# Tuning a minibinder against a BolA family regulator

The starting design is a 68-residue minibinder aimed at a BolA family transcriptional regulator from Alphaproteobacteria. Nothing here is measured in a lab: structures and outcomes alike are computed predictions.

Starting design: QSFFEEMLEFFKLLEKAGLSEKKIKDSVQNVFLEDFGREKGYGNVYSSEEFKMFDVFWERLKEKAKNQ

Target, possibly a single domain: MSLKKKIQEKLEKIFTPVSCEVQDLSSLHKGHTGYSPKGETHFKVILVSSFFSGKNRVERHQMVHKALAEEIKEIHAMEFVLRSPEEHVV

Folding the sequences together gives this model.
């Protein structure tokens, strides 16, 4: 199972999100430090969950870093976009 | 608790987790710059001034974390 799928499954289990998108952006970082031709070095996660309601942005990032502590160590870079359903605008 | 103090806690959480300084900086930057993109409605579009503001903030965080 790919690291992308592992991340997505873990986030879905922990945060029961309205929306969860995990993007492997490794090809956009070719030639940068930590790049691997196998991919899976740079990820962007867009996560919409009611668990973020009432939480400030620092608290939200702390929650996902705790949830993905092992995976974040294996990845060169991870970017998060963390929103509550109330904030998610089309 | 102030935004700076919350980010210092985040910094220390990431240090304890064993992340490199570069990964810590990237994570802190992600949080710091998040609101600028949302206000513009185009996602994470940032100006050179916003990056300069982050660089100043980052150096303050590092100095405070070193001094405990």
């Amino acid at each position: 199972m790919s690291l992308k799928k592992k991340i997505q499954e873990k986030l879905e289990k922990i945060f029961t999100p309205v929306s969860c998108e995990v993007q492997d952006l490794s090809s956009l970082h070719k030639g940068h430090t930590g790049y691997s031709p196998k991919g899976e070095t740079h990820f962007k996660v867009i996560l919409v969950s009611s668990f973020f309601s009432g939480k400030n942005r620092v608290e939200r990032h702390q929650m996902v870093h705790k949830a993905l502590a092992e995976e974040i160590k294996e990845i060169h870079a991870m970017e998060f976009v963390l929103r509550s359903p109330e904030e998610h605008v089309v | 608790q102030s935004f700076f103090e919350e980010m210092l806690e985040f910094f220390k959480l990431l240090e304890k987790a064993g992340l490199s300084e570069k990964k810590i900086k990237d994570s802190v930057q992600n949080v710091f710059l998040e609101d600028f993109g949302r206000e513009k409605g185009y996602g994470n579009v940032y100006s050179s001034e916003e990056f300069k503001m982050f660089d100043v903030f980052w150096e303050r965080l590092k100095e405070k974390a070193k001094n405990q």

The binder's first helix lays Phe3, Met7, Phe10, Leu13 and Leu14 along the target helix spanning Arg57 to Lys66. From its second helix, Lys23 and Asn30 hydrogen-bond to the target's backbone, while Val31 and Asp35 meet target Arg57.

## Mutant 1

Would p.Glu6Gln make the binder better?

Result: Probably not; predicted binding looks unchanged. In the first helix, both side chains hydrogen-bond to target Asn56 and rest on Val58, so the charge seems dispensable. The starting design stays.

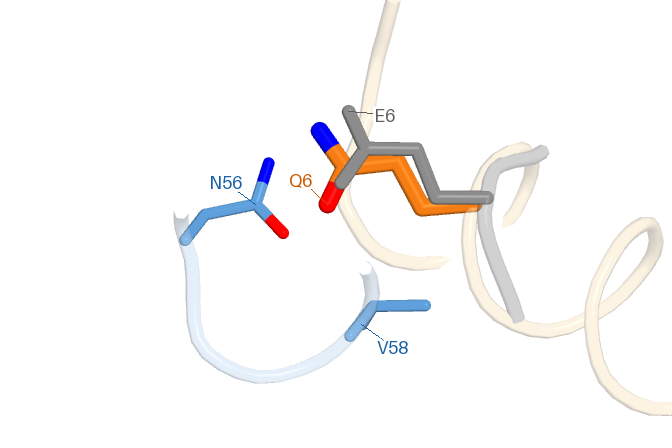
p.Glu6Gln beside target Asn56 and Val58, with the old side chain gray, the new one orange and target residues blue. Dashes in these pictures mark polar contacts in a single prediction; the text counts only contacts that most of the models share.

## Mutant 2

After p.Leu14Phe, is the binder worse than the best design so far?

Result: Yes, it is predicted to bind far worse. Leu14, in the first helix, lies against target His65, whereas the mutant cannot be reliably placed on the target. The rigid ring may be too bulky, and leucine stays.

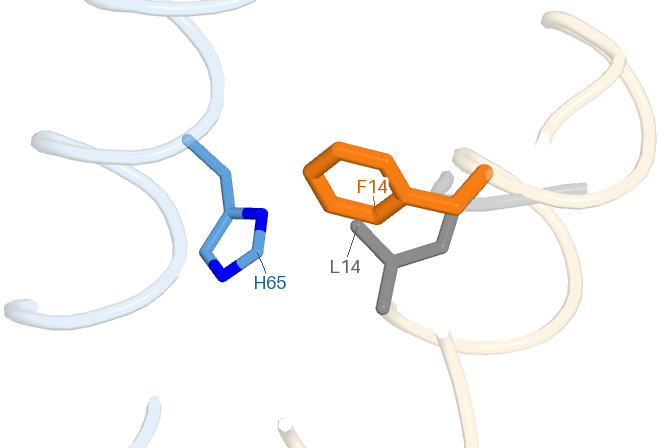
p.Leu14Phe, laid onto the earlier design's pose, beside target His65.

## Mutant 3

What would you expect from p.Leu13Met?

Result: Expect stronger binding, probably. Both residues reach from the first helix to target Gln62 and Lys66, so the contacts do not explain the gain, though flexible methionine may fit more comfortably. Met13 is carried forward.

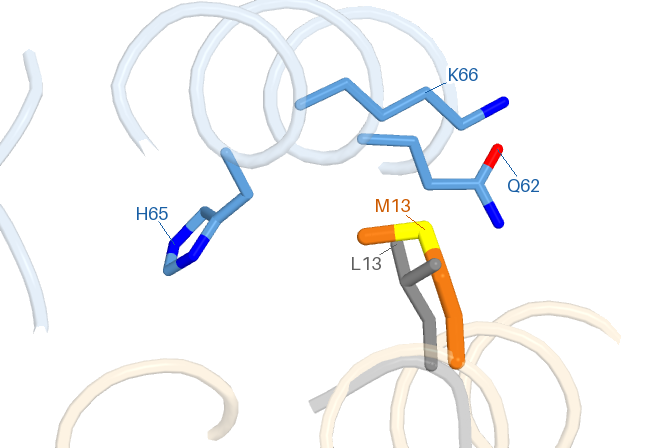
p.Leu13Met with target Gln62, His65 and Lys66.

## Mutant 4

How does predicted affinity respond to p.Asn30Phe?

Result: Predicted affinity falls sharply. This second-helix position still touches target His61 and Glu79, but the ring cannot make asparagine's hydrogen bond to the backbone of target Phe80. Binder Lys22 also leaves target His76. The target's strand seems to need a polar partner, and the mutation is dropped.

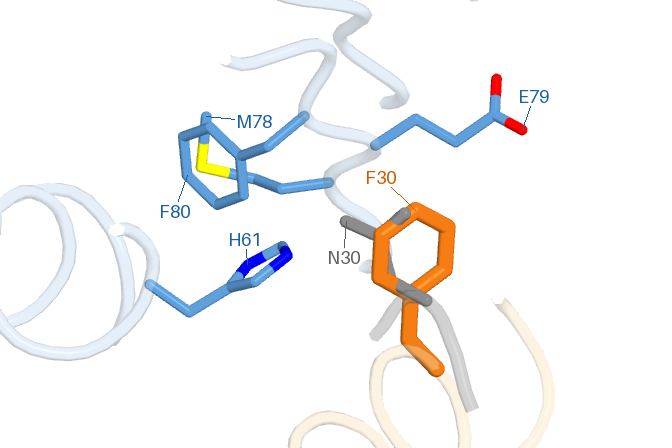
p.Asn30Phe with target His61, Met78, Glu79 and Phe80.

## Mutant 5

Would p.Asn30Gln be worth keeping?

Result: Yes, predicted binding improves. Glutamine preserves asparagine's contacts and adds a hydrogen bond to the backbone of target Met78. Its longer reach probably suits this strand, even though binder Lys22 again leaves target His76. Gln30 joins Met13 in the best design so far.

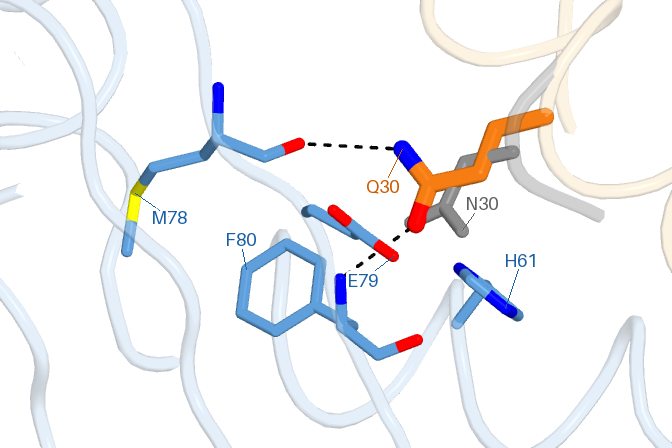
p.Asn30Gln with target His61, Met78, Glu79 and Phe80.

## Mutant 6

Would p.Glu9Asp improve the binder?

Result: Probably not; modelled binding looks about the same. Either acid only grazes target Gln62 from the first helix, so shortening it likely disturbs little. Glu9 stays.

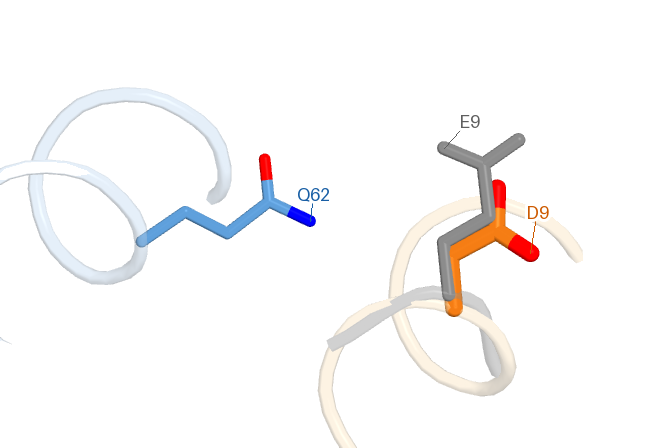
p.Glu9Asp near target Gln62.

## Mutant 7

With Met13 and Gln30 in place, does p.Glu6Gln make the binder worse?

Result: No, it is predicted to bind about as well. The amide again keeps the hydrogen bond to target Asn56 and the contact with Val58. The mutation is not adopted.

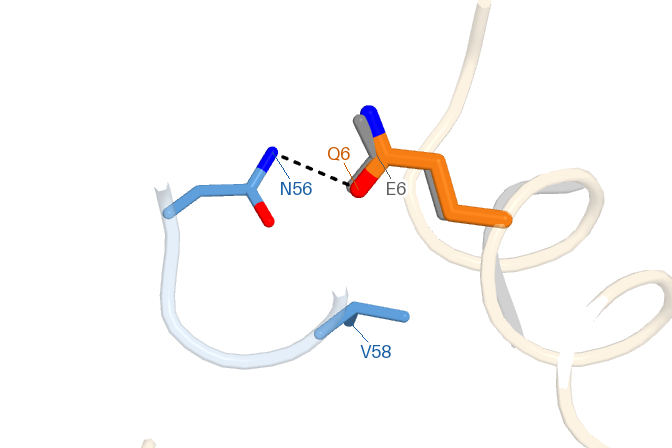
p.Glu6Gln beside target Asn56 and Val58.

## Mutant 8

What would you expect from p.Phe3Tyr, p.Glu9Arg and p.Leu19Lys together?

Result: Expect much weaker binding. In the first helix, Phe3 rests on target Arg57 and Val58, but tyrosine only brushes Val58; position 9 remains marginal. In the following loop, Leu19 sits against target Ile72 and Lys73, which lysine hardly reaches. Binder Ala17 and Lys23 lose hydrogen bonds to that patch too. Trading hydrophobic contact for polar groups may be costly, but no mutation is isolated. None is kept.

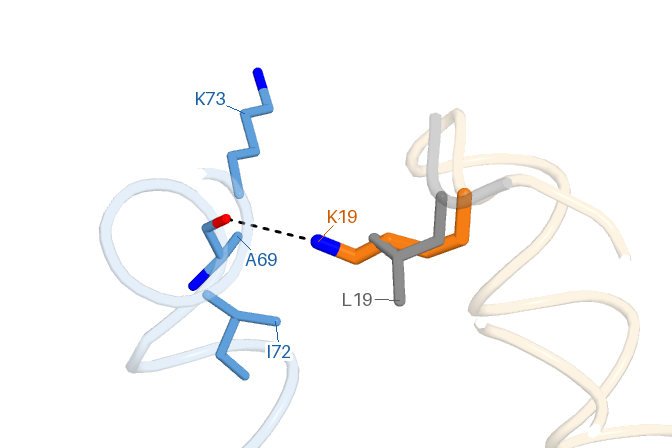
p.Leu19Lys with target Ala69, Ile72 and Lys73.

## Mutant 9

What does p.Glu34Ala do to predicted affinity?

Result: Predicted affinity falls. Alanine still touches target Arg57 from the second helix but cannot make glutamate's hydrogen bond to target His61. That loss may contribute, though its cost could depend on what replaces the glutamate. Glu34 stays.

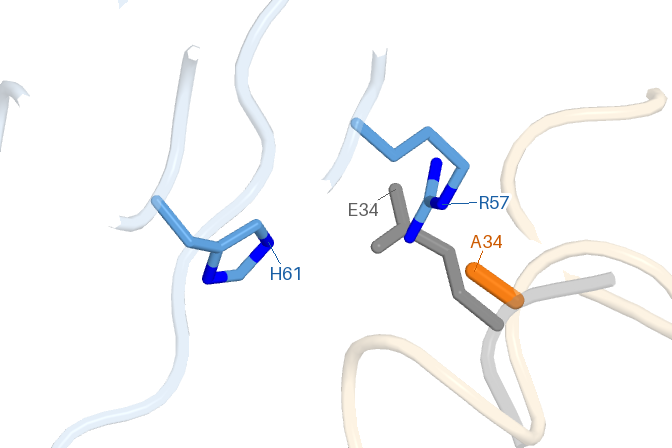
p.Glu34Ala with target Arg57 and His61.

## Mutant 10

Is p.Val45Asn worth adopting?

Result: Not especially; predicted binding barely changes. Neither residue makes lasting contact with the target from this loop, which probably explains the indifference. Val45 stays.

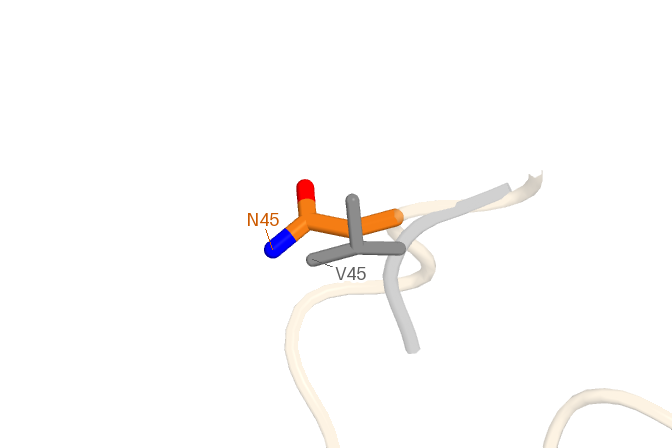
p.Val45Asn, with no target residue close enough to draw.

## Mutant 11

Would p.Val31Gln make the binder better?

Result: Probably not; predicted binding looks far worse. Val31, in the second helix, nestles among target Arg57, Val58 and His61. Glutamine engages only Arg57, and the binder shifts, taking its Phe3 and Glu6 off target Val58. A long polar side chain seems ill suited to this snug site, so valine stays.

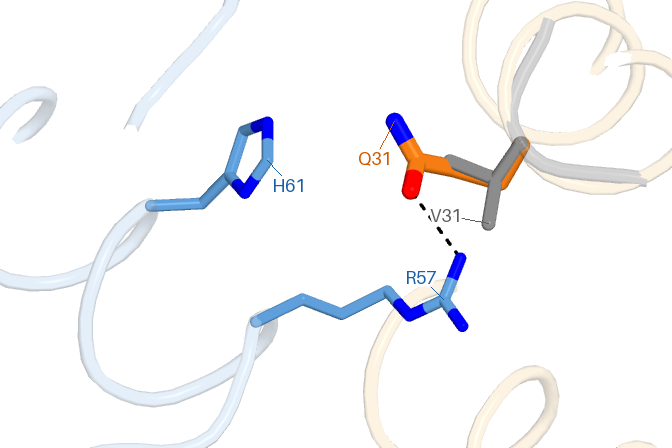
p.Val31Gln with target Arg57 and His61, the old binder laid onto the new pose.

## Mutant 12

Is the binder worse after p.Glu9Leu, p.Met13Trp and p.Leu14Lys?

Result: Yes, it is predicted to bind far worse. Beforehand, binder Met13 and Leu14 lean on target Gln62 and His65 respectively, with Glu9 at the fringe. Afterwards, no trustworthy bound arrangement emerges. Added bulk or a buried charge could disrupt the first helix's binding face, but the causes cannot be separated. All are discarded.

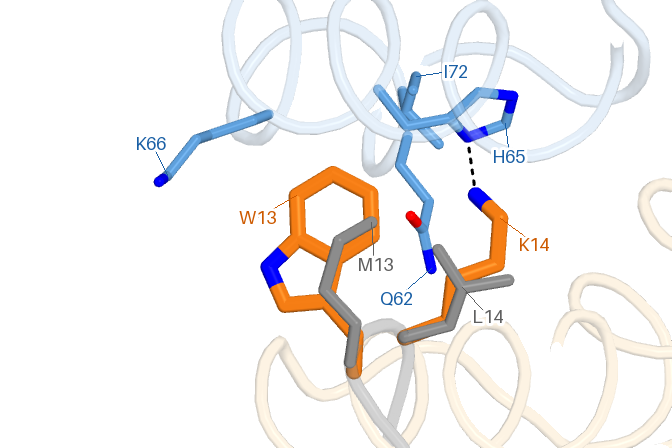
p.Met13Trp and p.Leu14Lys with target Gln62, His65, Lys66 and Ile72.

## Mutant 13

What would you expect from p.Glu6Tyr, p.Gly18Trp and p.Val31Ala?

Result: Expect far weaker binding. The mutations replace the binder's hydrogen-bond partner for target Asn56, enlarge a loop glycine that skims target Lys73, and shrink the valine against target Arg57, Val58 and His61. Any could hurt, and the mutant's placement is too uncertain to reveal new contacts. None is kept.

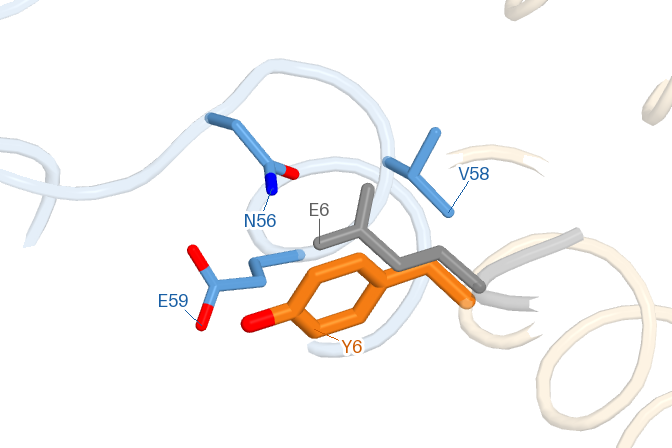
p.Glu6Tyr with target Asn56, Val58 and Glu59.

## Mutant 14

How does predicted affinity respond to p.Phe10Tyr?

Result: Predicted affinity falls. This first-helix ring keeps target His61, Gln62 and His65, and even adds contact with Val58 and a hydrogen bond to His65. The contacts do not explain the decline; perhaps stripping water from the hydroxyl costs more than the bond repays. Phe10 stays.

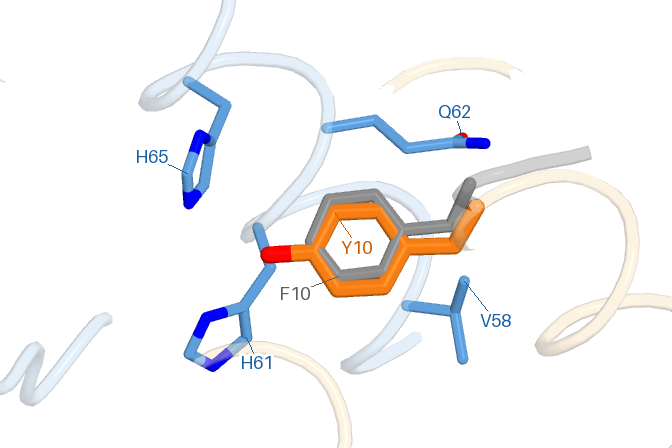
p.Phe10Tyr with target Val58, His61, Gln62 and His65.

## Mutant 15

Would p.Leu14Val, p.Val31Phe and p.Phe32Leu be worth keeping together?

Result: No, predicted binding declines steeply. Binder Val14 scarcely reaches target His65, and Leu32 loses the second helix's faint touch on target Arg57 from that position. Phe31 keeps valine's partners, but the binder shifts, losing its Phe3 contacts and the bond from Glu6 to target Asn56. Mismatched sizes are a plausible cause, though no single mutation can be blamed.

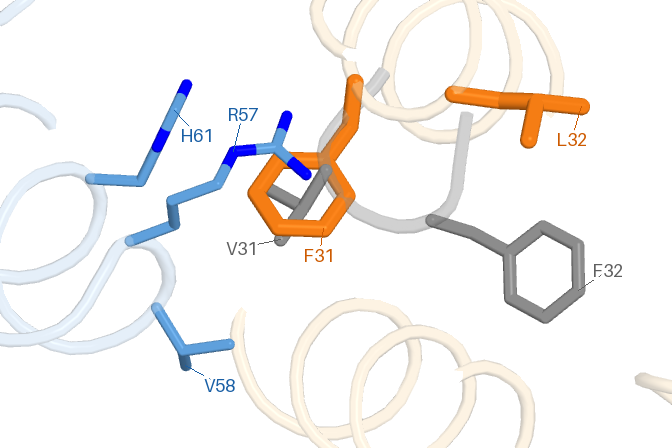
p.Val31Phe and p.Phe32Leu with target Arg57, Val58 and His61.

## Mutant 16

Would p.Glu34Pro improve the binder?

Result: Probably not; predicted binding looks unchanged. Like alanine, proline touches target Arg57 and loses the hydrogen bond to target His61. Binder Asp35 also loses its salt bridge to Arg57. The contacts do not explain this tolerance, and the missing hydrogen bond alone cannot account for alanine's decline. Glu34 stays.

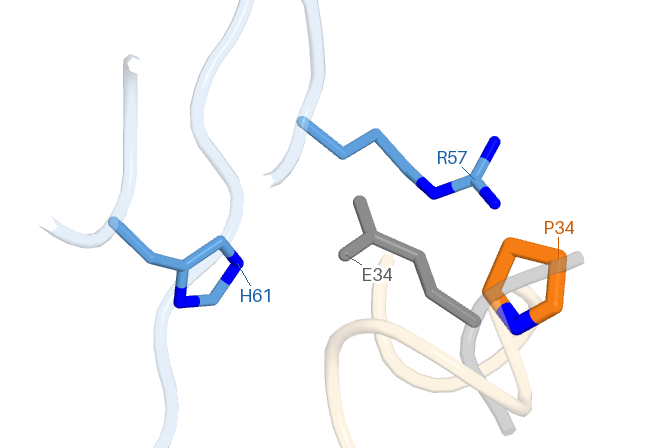
p.Glu34Pro with target Arg57 and His61.

## Mutant 17

After p.Glu6Gln, p.Glu34Ala and p.Asp35Glu, is the binder worse than the best design so far?

Result: No, it is predicted to bind better. Gln6 keeps glutamate's contacts, Ala34 gives up the bond to target His61, and Glu35, in the second helix, maintains the salt bridge to target Arg57. Meanwhile, binder Tyr42 settles from its loop against target Arg57 and Phe80 and hydrogen-bonds to His61.

Individually, Gln6 is neutral, Ala34 is unfavorable and Glu35 is untested. The combination may make room for Tyr42, but no single mutation earns the credit. All three are carried forward.

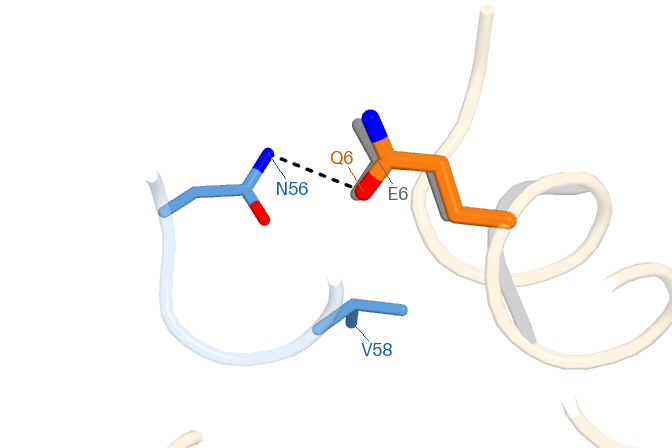
p.Glu6Gln beside target Asn56 and Val58.

## Mutant 18

What would you expect from p.Asn44Pro?

Result: Expect weaker binding, most likely. Neither loop residue holds the target steadily, yet binder Tyr42 loses target Arg57, His61 and Phe80. Proline's restricted backbone may reshape the loop that presents the tyrosine. Asn44 stays.

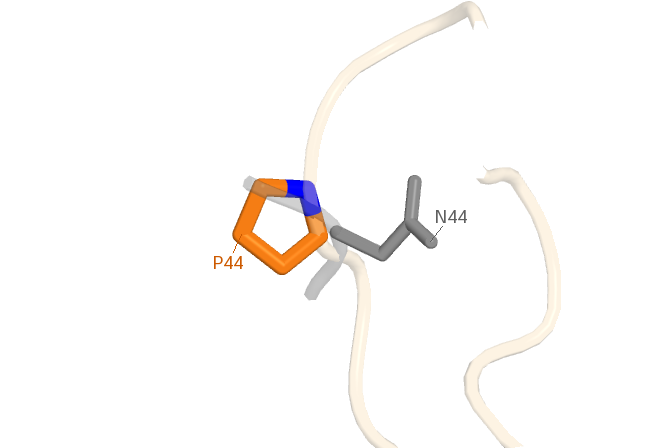
p.Asn44Pro, with no target residue close enough to draw.

## What does this target want from a binder?

The best design overall is mutant 17, carrying p.Glu6Gln, p.Leu13Met, p.Asn30Gln, p.Glu34Ala and p.Asp35Glu. It is predicted to bind far better than the start, with a confidently modelled interface.

Final design: QSFFEQMLEFFKMLEKAGLSEKKIKDSVQQVFLAEFGREKGYGNVYSSEEFKMFDVFWERLKEKAKNQ

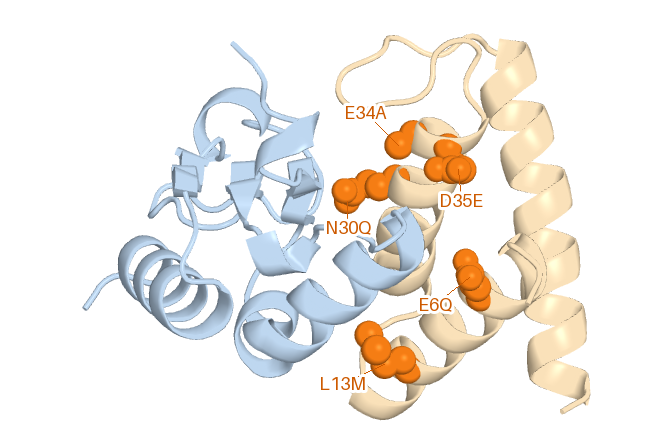
The final complex, with the target pale blue, the binder pale orange and side chains that differ from the start as orange spheres.

The predictions favor a closely fitted hydrophobic face against the target helix bearing Val58, His61, Gln62 and His65. On the binder, that means phenylalanine at 10, flexible methionine at 13, leucine at 14 and compact valine at 31, flanked by Phe3, Met7 and Leu19.

They also favor polar partners for the target's backbone, with glutamine at binder position 30 reaching target Met78 and Phe80. Binder Lys23, never varied, bonds to the backbone around target Ile72. Near target Arg57 and His61, the favored arrangement combines a small Ala34, an acidic Glu35 and a loop presenting Tyr42.

Binder positions 6, 9 and 45 tolerate the single changes tried. The predictions disfavor phenylalanine at 14 or 30, glutamine at 31, tyrosine at 10, proline at 44, and alanine at 34 on its own.